# Editing a minibinder against a DUF2188 protein

The binder covers a surface built from one helix, neighboring strands and their loops on a DUF2188 domain-containing protein from Phenylobacterium. The surface mixes hydrophobic side chains with polar and charged ones. All structures and outcomes here come from computation, not from an assay.

Target sequence: MPREFQISVSPVEGGWSVRCDGAVQPLMFLSGARAEDQARALARRLSLYGDIARVLVHDRTSRLVGATCYFGAREPLHAVA

Starting binder, 66 residues: SAEKMMKKMKKELSPSEQKMLENLEKLYKKMEKEGDKEAEKEMEKMLKNMKSPTVKLIFLLFFLPN

A model of the two together, with the target as the first chain:
Amino acid sequence: MPREFQISVSPVEGGWSVRCDGAVQPLMFLSGARAEDQARALARRLSLYGDIARVLVHDRTSRLVGATCYFGAREPLHAVA
Amino acid sequence: SAEKMMKKMKKELSPSEQKMLENLEKLYKKMEKEGDKEAEKEMEKMLKNMKSPTVKLIFLLFFLPN
Repeated sequence: MPREFQISVSPVEGGWSVRCDGAVQPLMFLSGARAEDQARALARRLSLYGDIARVLVHDRTSRLVGATCYFGAREPLHAVA
Repeated sequence: SAEKMMKKMKKELSPSEQKMLENLEKLYKKMEKEGDKEAEKEMEKMLKNMKSPTVKLIFLLFFLPN
């Protein structure tokens, strides 16, 4: 059965974090743009190998500004918070 | 710095998870260096059936290109 992964891109002191369900620690990036690119690339790859992945992107004030859900070969679904 | 993140995440793996990752790494190297289509199919099968989300995440994030 497919697993659903949530991947959150959030600001932290000194940079940005990418936190993913199932990972013991977040991934850290200096650039928010790079953090978002890596989160989306991971989500896309998870969806290609049989899972559902949801990317949540937050702005510098930690407010949710977007959510994208990846379903394998389907076009991802975008939502604005 | 990516190598540091990968080492940190690998330290948290159970022994069985470490073996899973090692097997994926071996298949990836055979696919990459030898063009081994059988290794590629086996790697895809392992990823699709991977029980450990942590191993899957480490492999997809650090070993496969975008």

Each trial edits the running best, initially the starting binder. Edited residues always belong to the binder, and the residues they touch belong to the target.

## Trial 1

Leu57 sits in helix 4 of the starting binder, which has no reliable placement on the target. Does isoleucine in place of Leu57 improve predicted binding?

Yes, and the variant becomes the running best. It settles onto the target, with Ile57 against Phe5, Cys20 and Leu42. Isoleucine branches closer to the backbone than leucine, a shape that probably suits this hydrophobic patch.

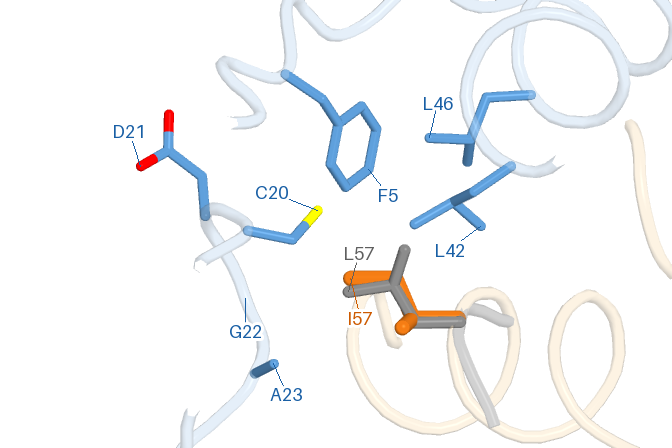
Isoleucine (orange) in place of Leu57 (gray), with target Phe5, Cys20 and Leu42 (blue). Only one of the repeated predictions is pictured each time, with dashes for its possible hydrogen bonds; some don't hold up in repeat predictions, and the text doesn't count them.

## Trial 2

Loop residue Met50 hydrogen-bonds through its backbone to target Arg3, while Leu61 in helix 4 touches Leu27 and Leu42. Do isoleucine in place of Met50 and phenylalanine in place of Leu61 strengthen binding?

No, predicted binding weakens. Ile50 loses the bond, Phe61 meets target Leu27, Phe29 and Gln38, and binder Ile57 leaves Phe5. Either edit may shift the binder, despite some new packing elsewhere.

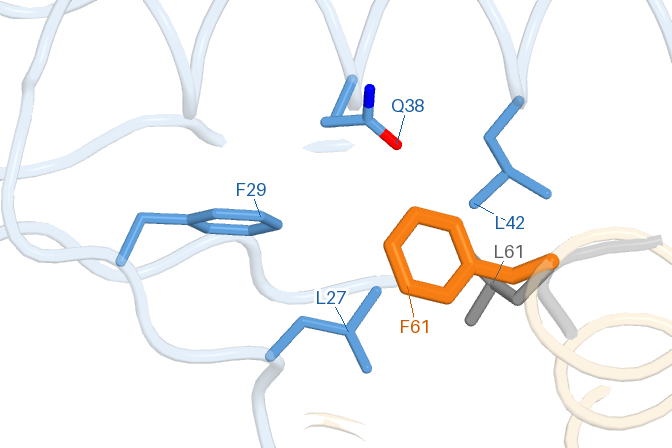
Phenylalanine in place of Leu61, with target Leu27, Phe29, Gln38 and Leu42.

## Trial 3

Met9 in helix 1 rests on target Ala23, and Met50 bonds to Arg3. With tyrosine in place of both, would the variant bind less well than the running best?

Yes, far less well in the prediction. It has no dependable placement, perhaps because rigid rings cannot fit where flexible methionines do.

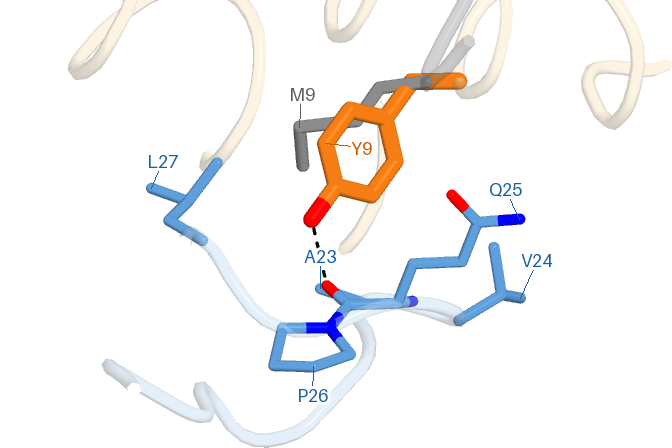
Tyrosine in place of Met9, with target Ala23, Val24 and Gln25.

## Trial 4

In helix 4, Lys56 forms a salt bridge with target Asp51 and bonds to Tyr49's backbone. Leu60 lies against target Arg45, Leu46 and Tyr49. Do arginine in place of Lys56 and proline in place of Leu60 represent an improvement?

No, a large predicted regression, with no clear docking position. Proline probably disrupts the helix, although arginine may contribute.

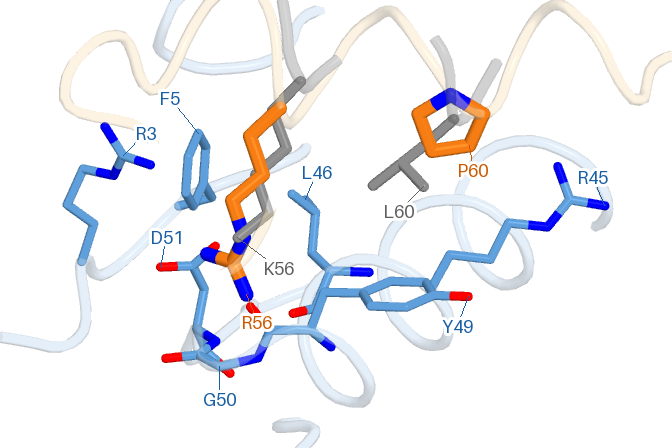
Arginine in place of Lys56 and proline in place of Leu60, laid onto the earlier pose beside target Arg45, Tyr49 and Asp51.

## Trial 5

The same two residues both touch target Leu46 and Tyr49. Do glycine in place of Lys56 and valine in place of Leu60 strengthen binding?

No, computed binding gets far weaker, and placement is again uncertain. Glycine cannot form the salt bridge, valine has less reach, and both are poorer helix formers, any of which could explain the loss.

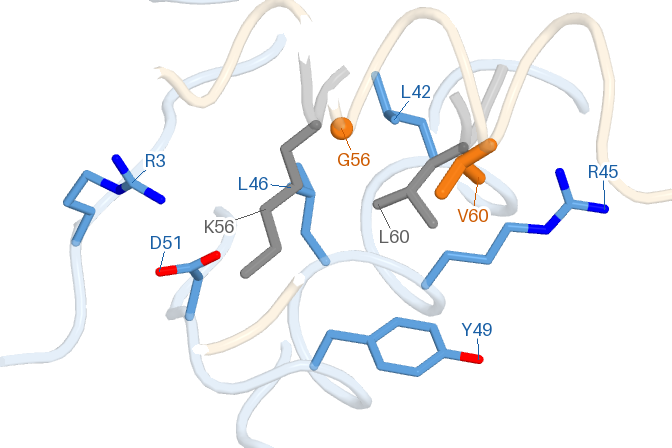
Glycine in place of Lys56 and valine in place of Leu60, laid onto the earlier pose beside target Leu46, Tyr49 and Asp51.

## Trial 6

Glu12 in helix 1 touches target Val24, and Ile57 sits on Phe5, Cys20 and Leu42. Would glycine in place of Glu12 and tryptophan in place of Ile57 weaken binding?

Yes, predicted binding falls sharply, and no convincing pose remains. Tryptophan may overfill the patch, while glycine may loosen helix 1.

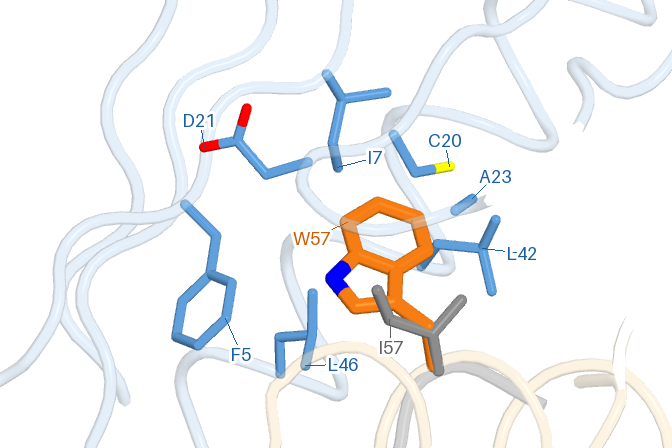
Tryptophan in place of Ile57, with target Phe5, Cys20 and Leu42.

## Trial 7

Lys8 in helix 1 lies against target Gln25, and Met50 bonds to Arg3. Do valine in place of Lys8 and isoleucine in place of Met50 improve binding?

No, the prediction is a regression. Val8 still touches Gln25, but Ile50 loses the bond, as in trial 2. Its branching may disturb the loop's backbone.

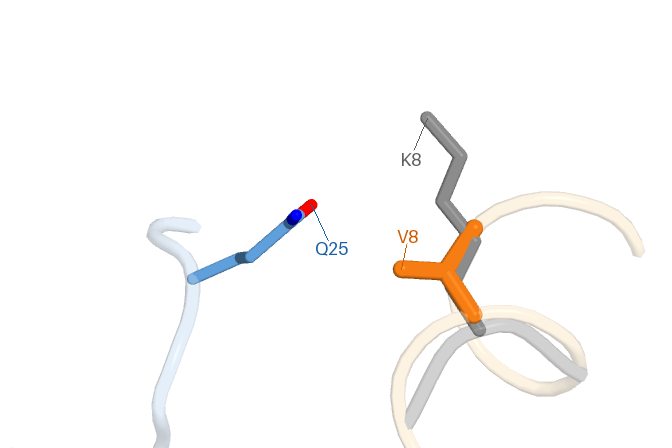
Valine in place of Lys8, with target Gln25.

## Trial 8

Lys8 touches target Gln25, and the terminal Asn66 hydrogen-bonds to Arg45. Do arginine in place of Lys8 and serine in place of Asn66 strengthen binding?

No, predicted binding stays about the same, and neither edit is kept. Arg8 maintains the contact, while Ser66 only grazes Arg45, suggesting that the terminal bond matters little.

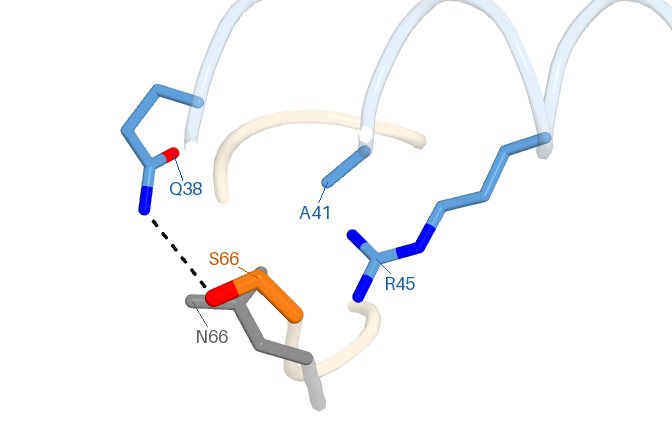
Serine in place of Asn66, with target Ala41 and Arg45.

## Trial 9

In helix 1, Ala2 makes no consistent contact and Glu12 touches target Val24. With methionine in place of Ala2 and lysine in place of Glu12, would the variant bind less well?

No, it is predicted to bind better, and both edits carry forward. Met2 reaches target Phe29, Lys12 stays on Val24, and binder Met9 gains contact with Gln25. Added hydrophobic packing plausibly helps, though the charge reversal could too.

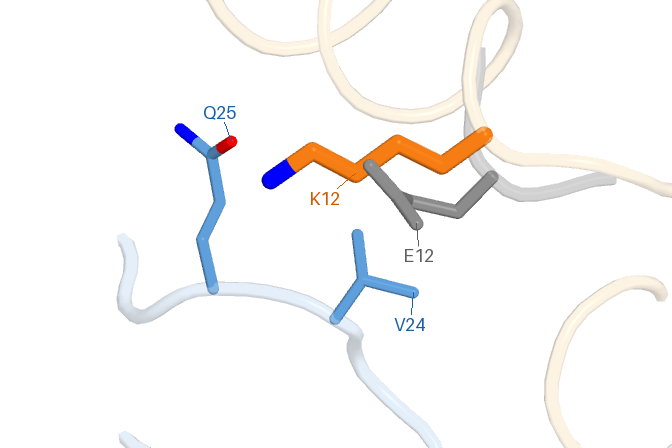
Lysine in place of Glu12, with target Val24 and Gln25.

## Trial 10

Leu61 contacts target Leu27 and Leu42, while Asn66 now only brushes Arg45. Do tyrosine in place of Leu61 and tryptophan in place of Asn66 represent an improvement?

No, a computed regression. Tyr61 adds a hydrogen bond to target Gln38 and Trp66 meets Ala41, but binder Lys56 stops packing against Tyr49. As in trial 2, a ring at position 61 may be too bulky.

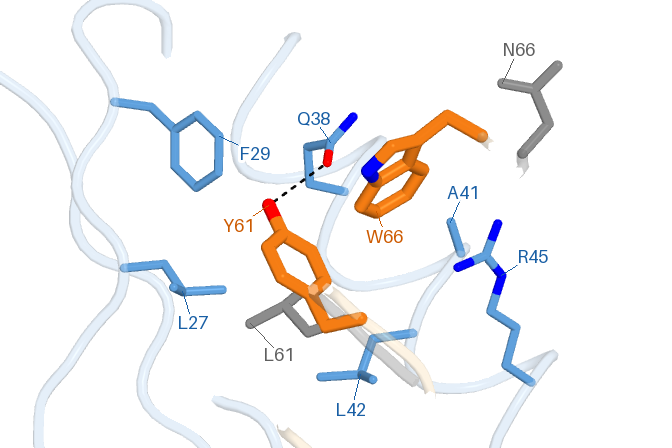
Tyrosine in place of Leu61 and tryptophan in place of Asn66, with target Leu27, Gln38, Ala41 and Leu42.

## Trial 11

Leu47 in helix 3 rests on target Tyr49, and Asn66 skims Arg45. Do phenylalanine in place of Leu47 and tryptophan in place of Asn66 strengthen binding?

No, modelled binding gets far weaker, with no reliable placement. Trp66 still allows docking in trial 10, so crowding by Phe47 is a plausible but unproven cause.

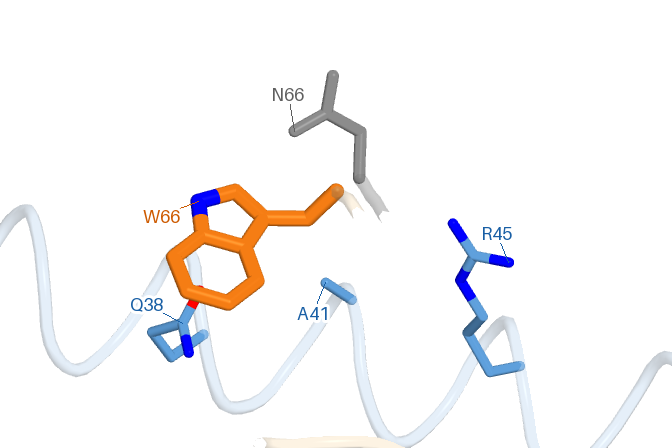
Tryptophan in place of Asn66, with target Gln38, Ala41 and Arg45.

## Trial 12

Lys48 in helix 3 touches target Tyr49, and Ile57 touches Phe5 and Cys20. With histidine in place of Lys48 and leucine in place of Ile57, would the variant bind less well?

Yes, according to the prediction. His48 stays on Tyr49, while Leu57 spreads over neighboring target residues but leaves Cys20. Together with trial 1, this suggests that isoleucine's fit matters more than breadth of contact.

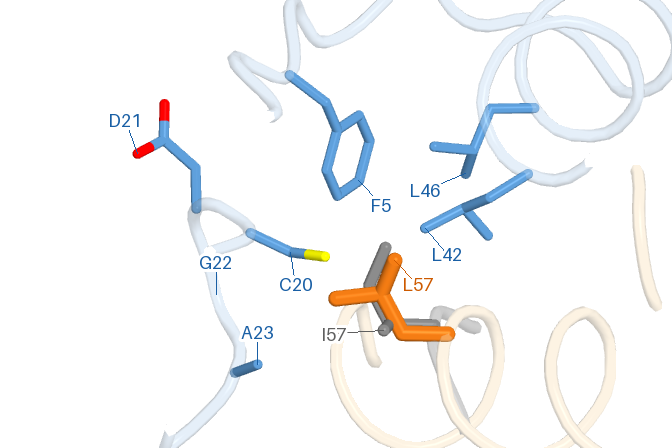
Leucine in place of Ile57, with target Phe5, Cys20, Leu42 and Leu46.

## Trial 13

Met5 in helix 1 touches target Leu27, and Leu61 touches Leu27 and Leu42. Do glutamine in place of Met5 and alanine in place of Leu61 improve binding?

Yes, a predicted improvement, and both edits are kept. Gln5 hydrogen-bonds to the backbone of target Met28, while Ala61 makes only glancing contact. Binder Lys12 now bonds to Gln25, and binder Phe62 reaches Leu27. The new bonds may help, or alanine may let the binder settle closer.

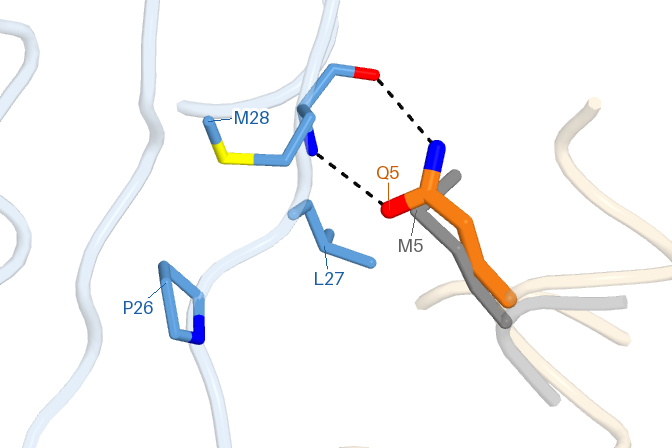
Glutamine in place of Met5, with target Leu27 and Met28.

## Trial 14

Lys8 now scarcely reaches target Gln25, and Thr54 in helix 4 bonds to Gly22's backbone. Do serine in place of Lys8 and alanine in place of Thr54 strengthen binding?

Yes, predicted binding strengthens, giving a new running best. Ser8 hydrogen-bonds to Gln25, Ala54 gives up threonine's bond, and binder Pro53 settles against Gly22. The gains presumably outweigh that loss, though neither edit is tested alone.

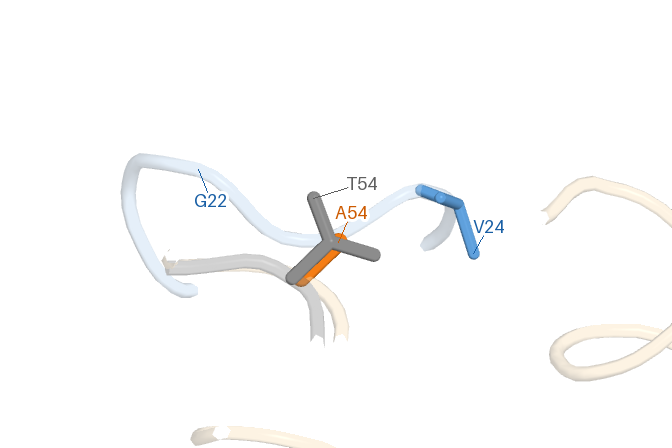
Alanine in place of Thr54, with target Gly22 and Val24.

## Trial 15

Ala54 grazes target Gly22 and Val24, while loop residue Leu64 holds Arg45 through packing and a backbone bond. Would histidine in place of Ala54 and lysine in place of Leu64 weaken binding?

No, predicted binding is about the same, so the running best stands. His54 bonds to Gly22's backbone and lies against Val24, while Lys64 keeps the packing but loses the bond. The changes may cancel, or both may matter little.

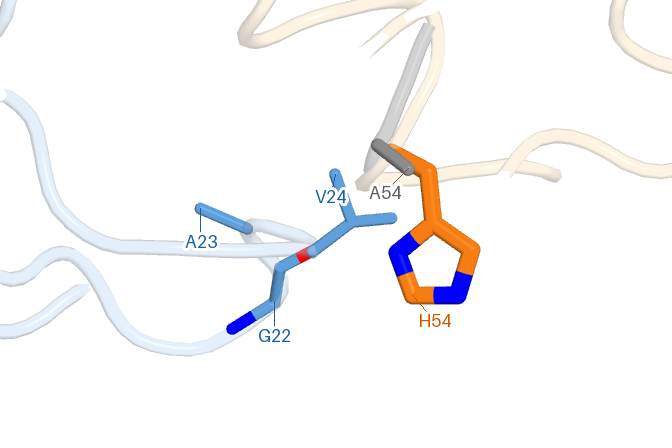
Histidine in place of Ala54, with target Gly22 and Val24.

## Trial 16

Glu44 and Lys48 in helix 3 both lean on target Tyr49. Does arginine in place of each represent an improvement?

No, computed binding is neither better nor worse, and the edits are dropped. Both arginines still touch Tyr49, suggesting that this contact depends little on charge.

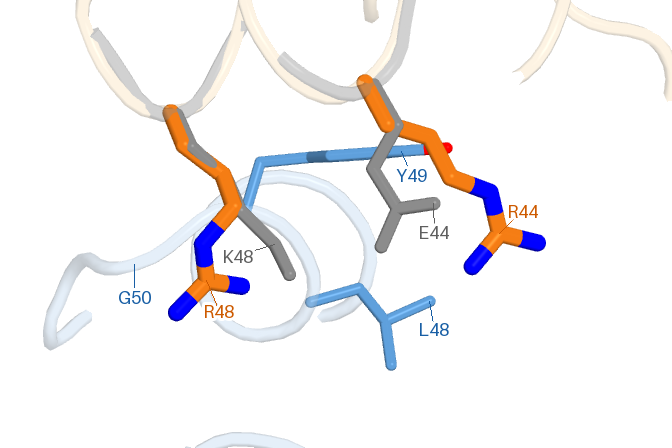
Arginine in place of Glu44 and Lys48, with target Leu48 and Tyr49.

## What the target wants

The best design comes from trial 14 and is predicted to bind far better than the start, with a confidently modelled interface. It carries Met2, Gln5, Ser8, Lys12, Ala54, Ile57 and Ala61.

Final sequence: SMEKQMKSMKKKLSPSEQKMLENLEKLYKKMEKEGDKEAEKEMEKMLKNMKSPAVKIIFLAFFLPN

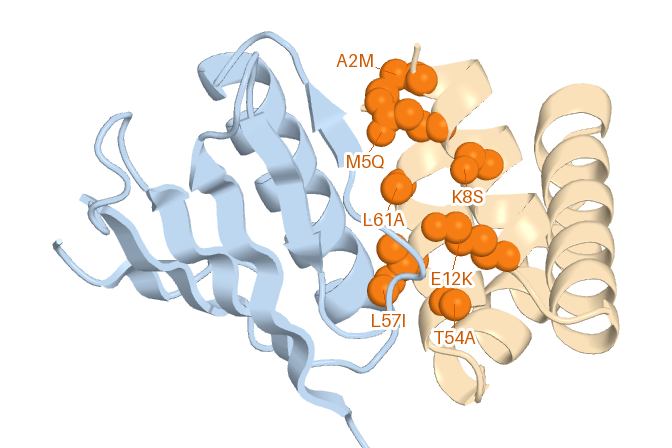
The final complex, with the target pale blue, the binder pale orange and side chains that differ from the start as orange spheres.

The predictions favor an interface centered on binder helix 4, with isoleucine at 57 against target Phe5 and Cys20, lysine at 56 paired with Asp51, and leucine at 60 against Arg45, Leu46 and Tyr49. Nearby, they favor keeping binder Leu47 on target Tyr49 and binder Met50's backbone bonded to Arg3. Only Ile57 is supported by an isolated edit; the other preferences are inferred from pairs.

Along helix 1, they favor methionine at 2 for target Phe29, and polar side chains at 5, 8 and 12 that bond to target Met28's backbone and Gln25. Binder position 61 appears best kept small, while 44, 54 and 64 seem tolerant.

The predictions disfavor leucine or tryptophan at 57, isoleucine at 50, poor helix formers at 56 and 60, and variants with aromatic rings at 9, 47, 50, 61 or 66.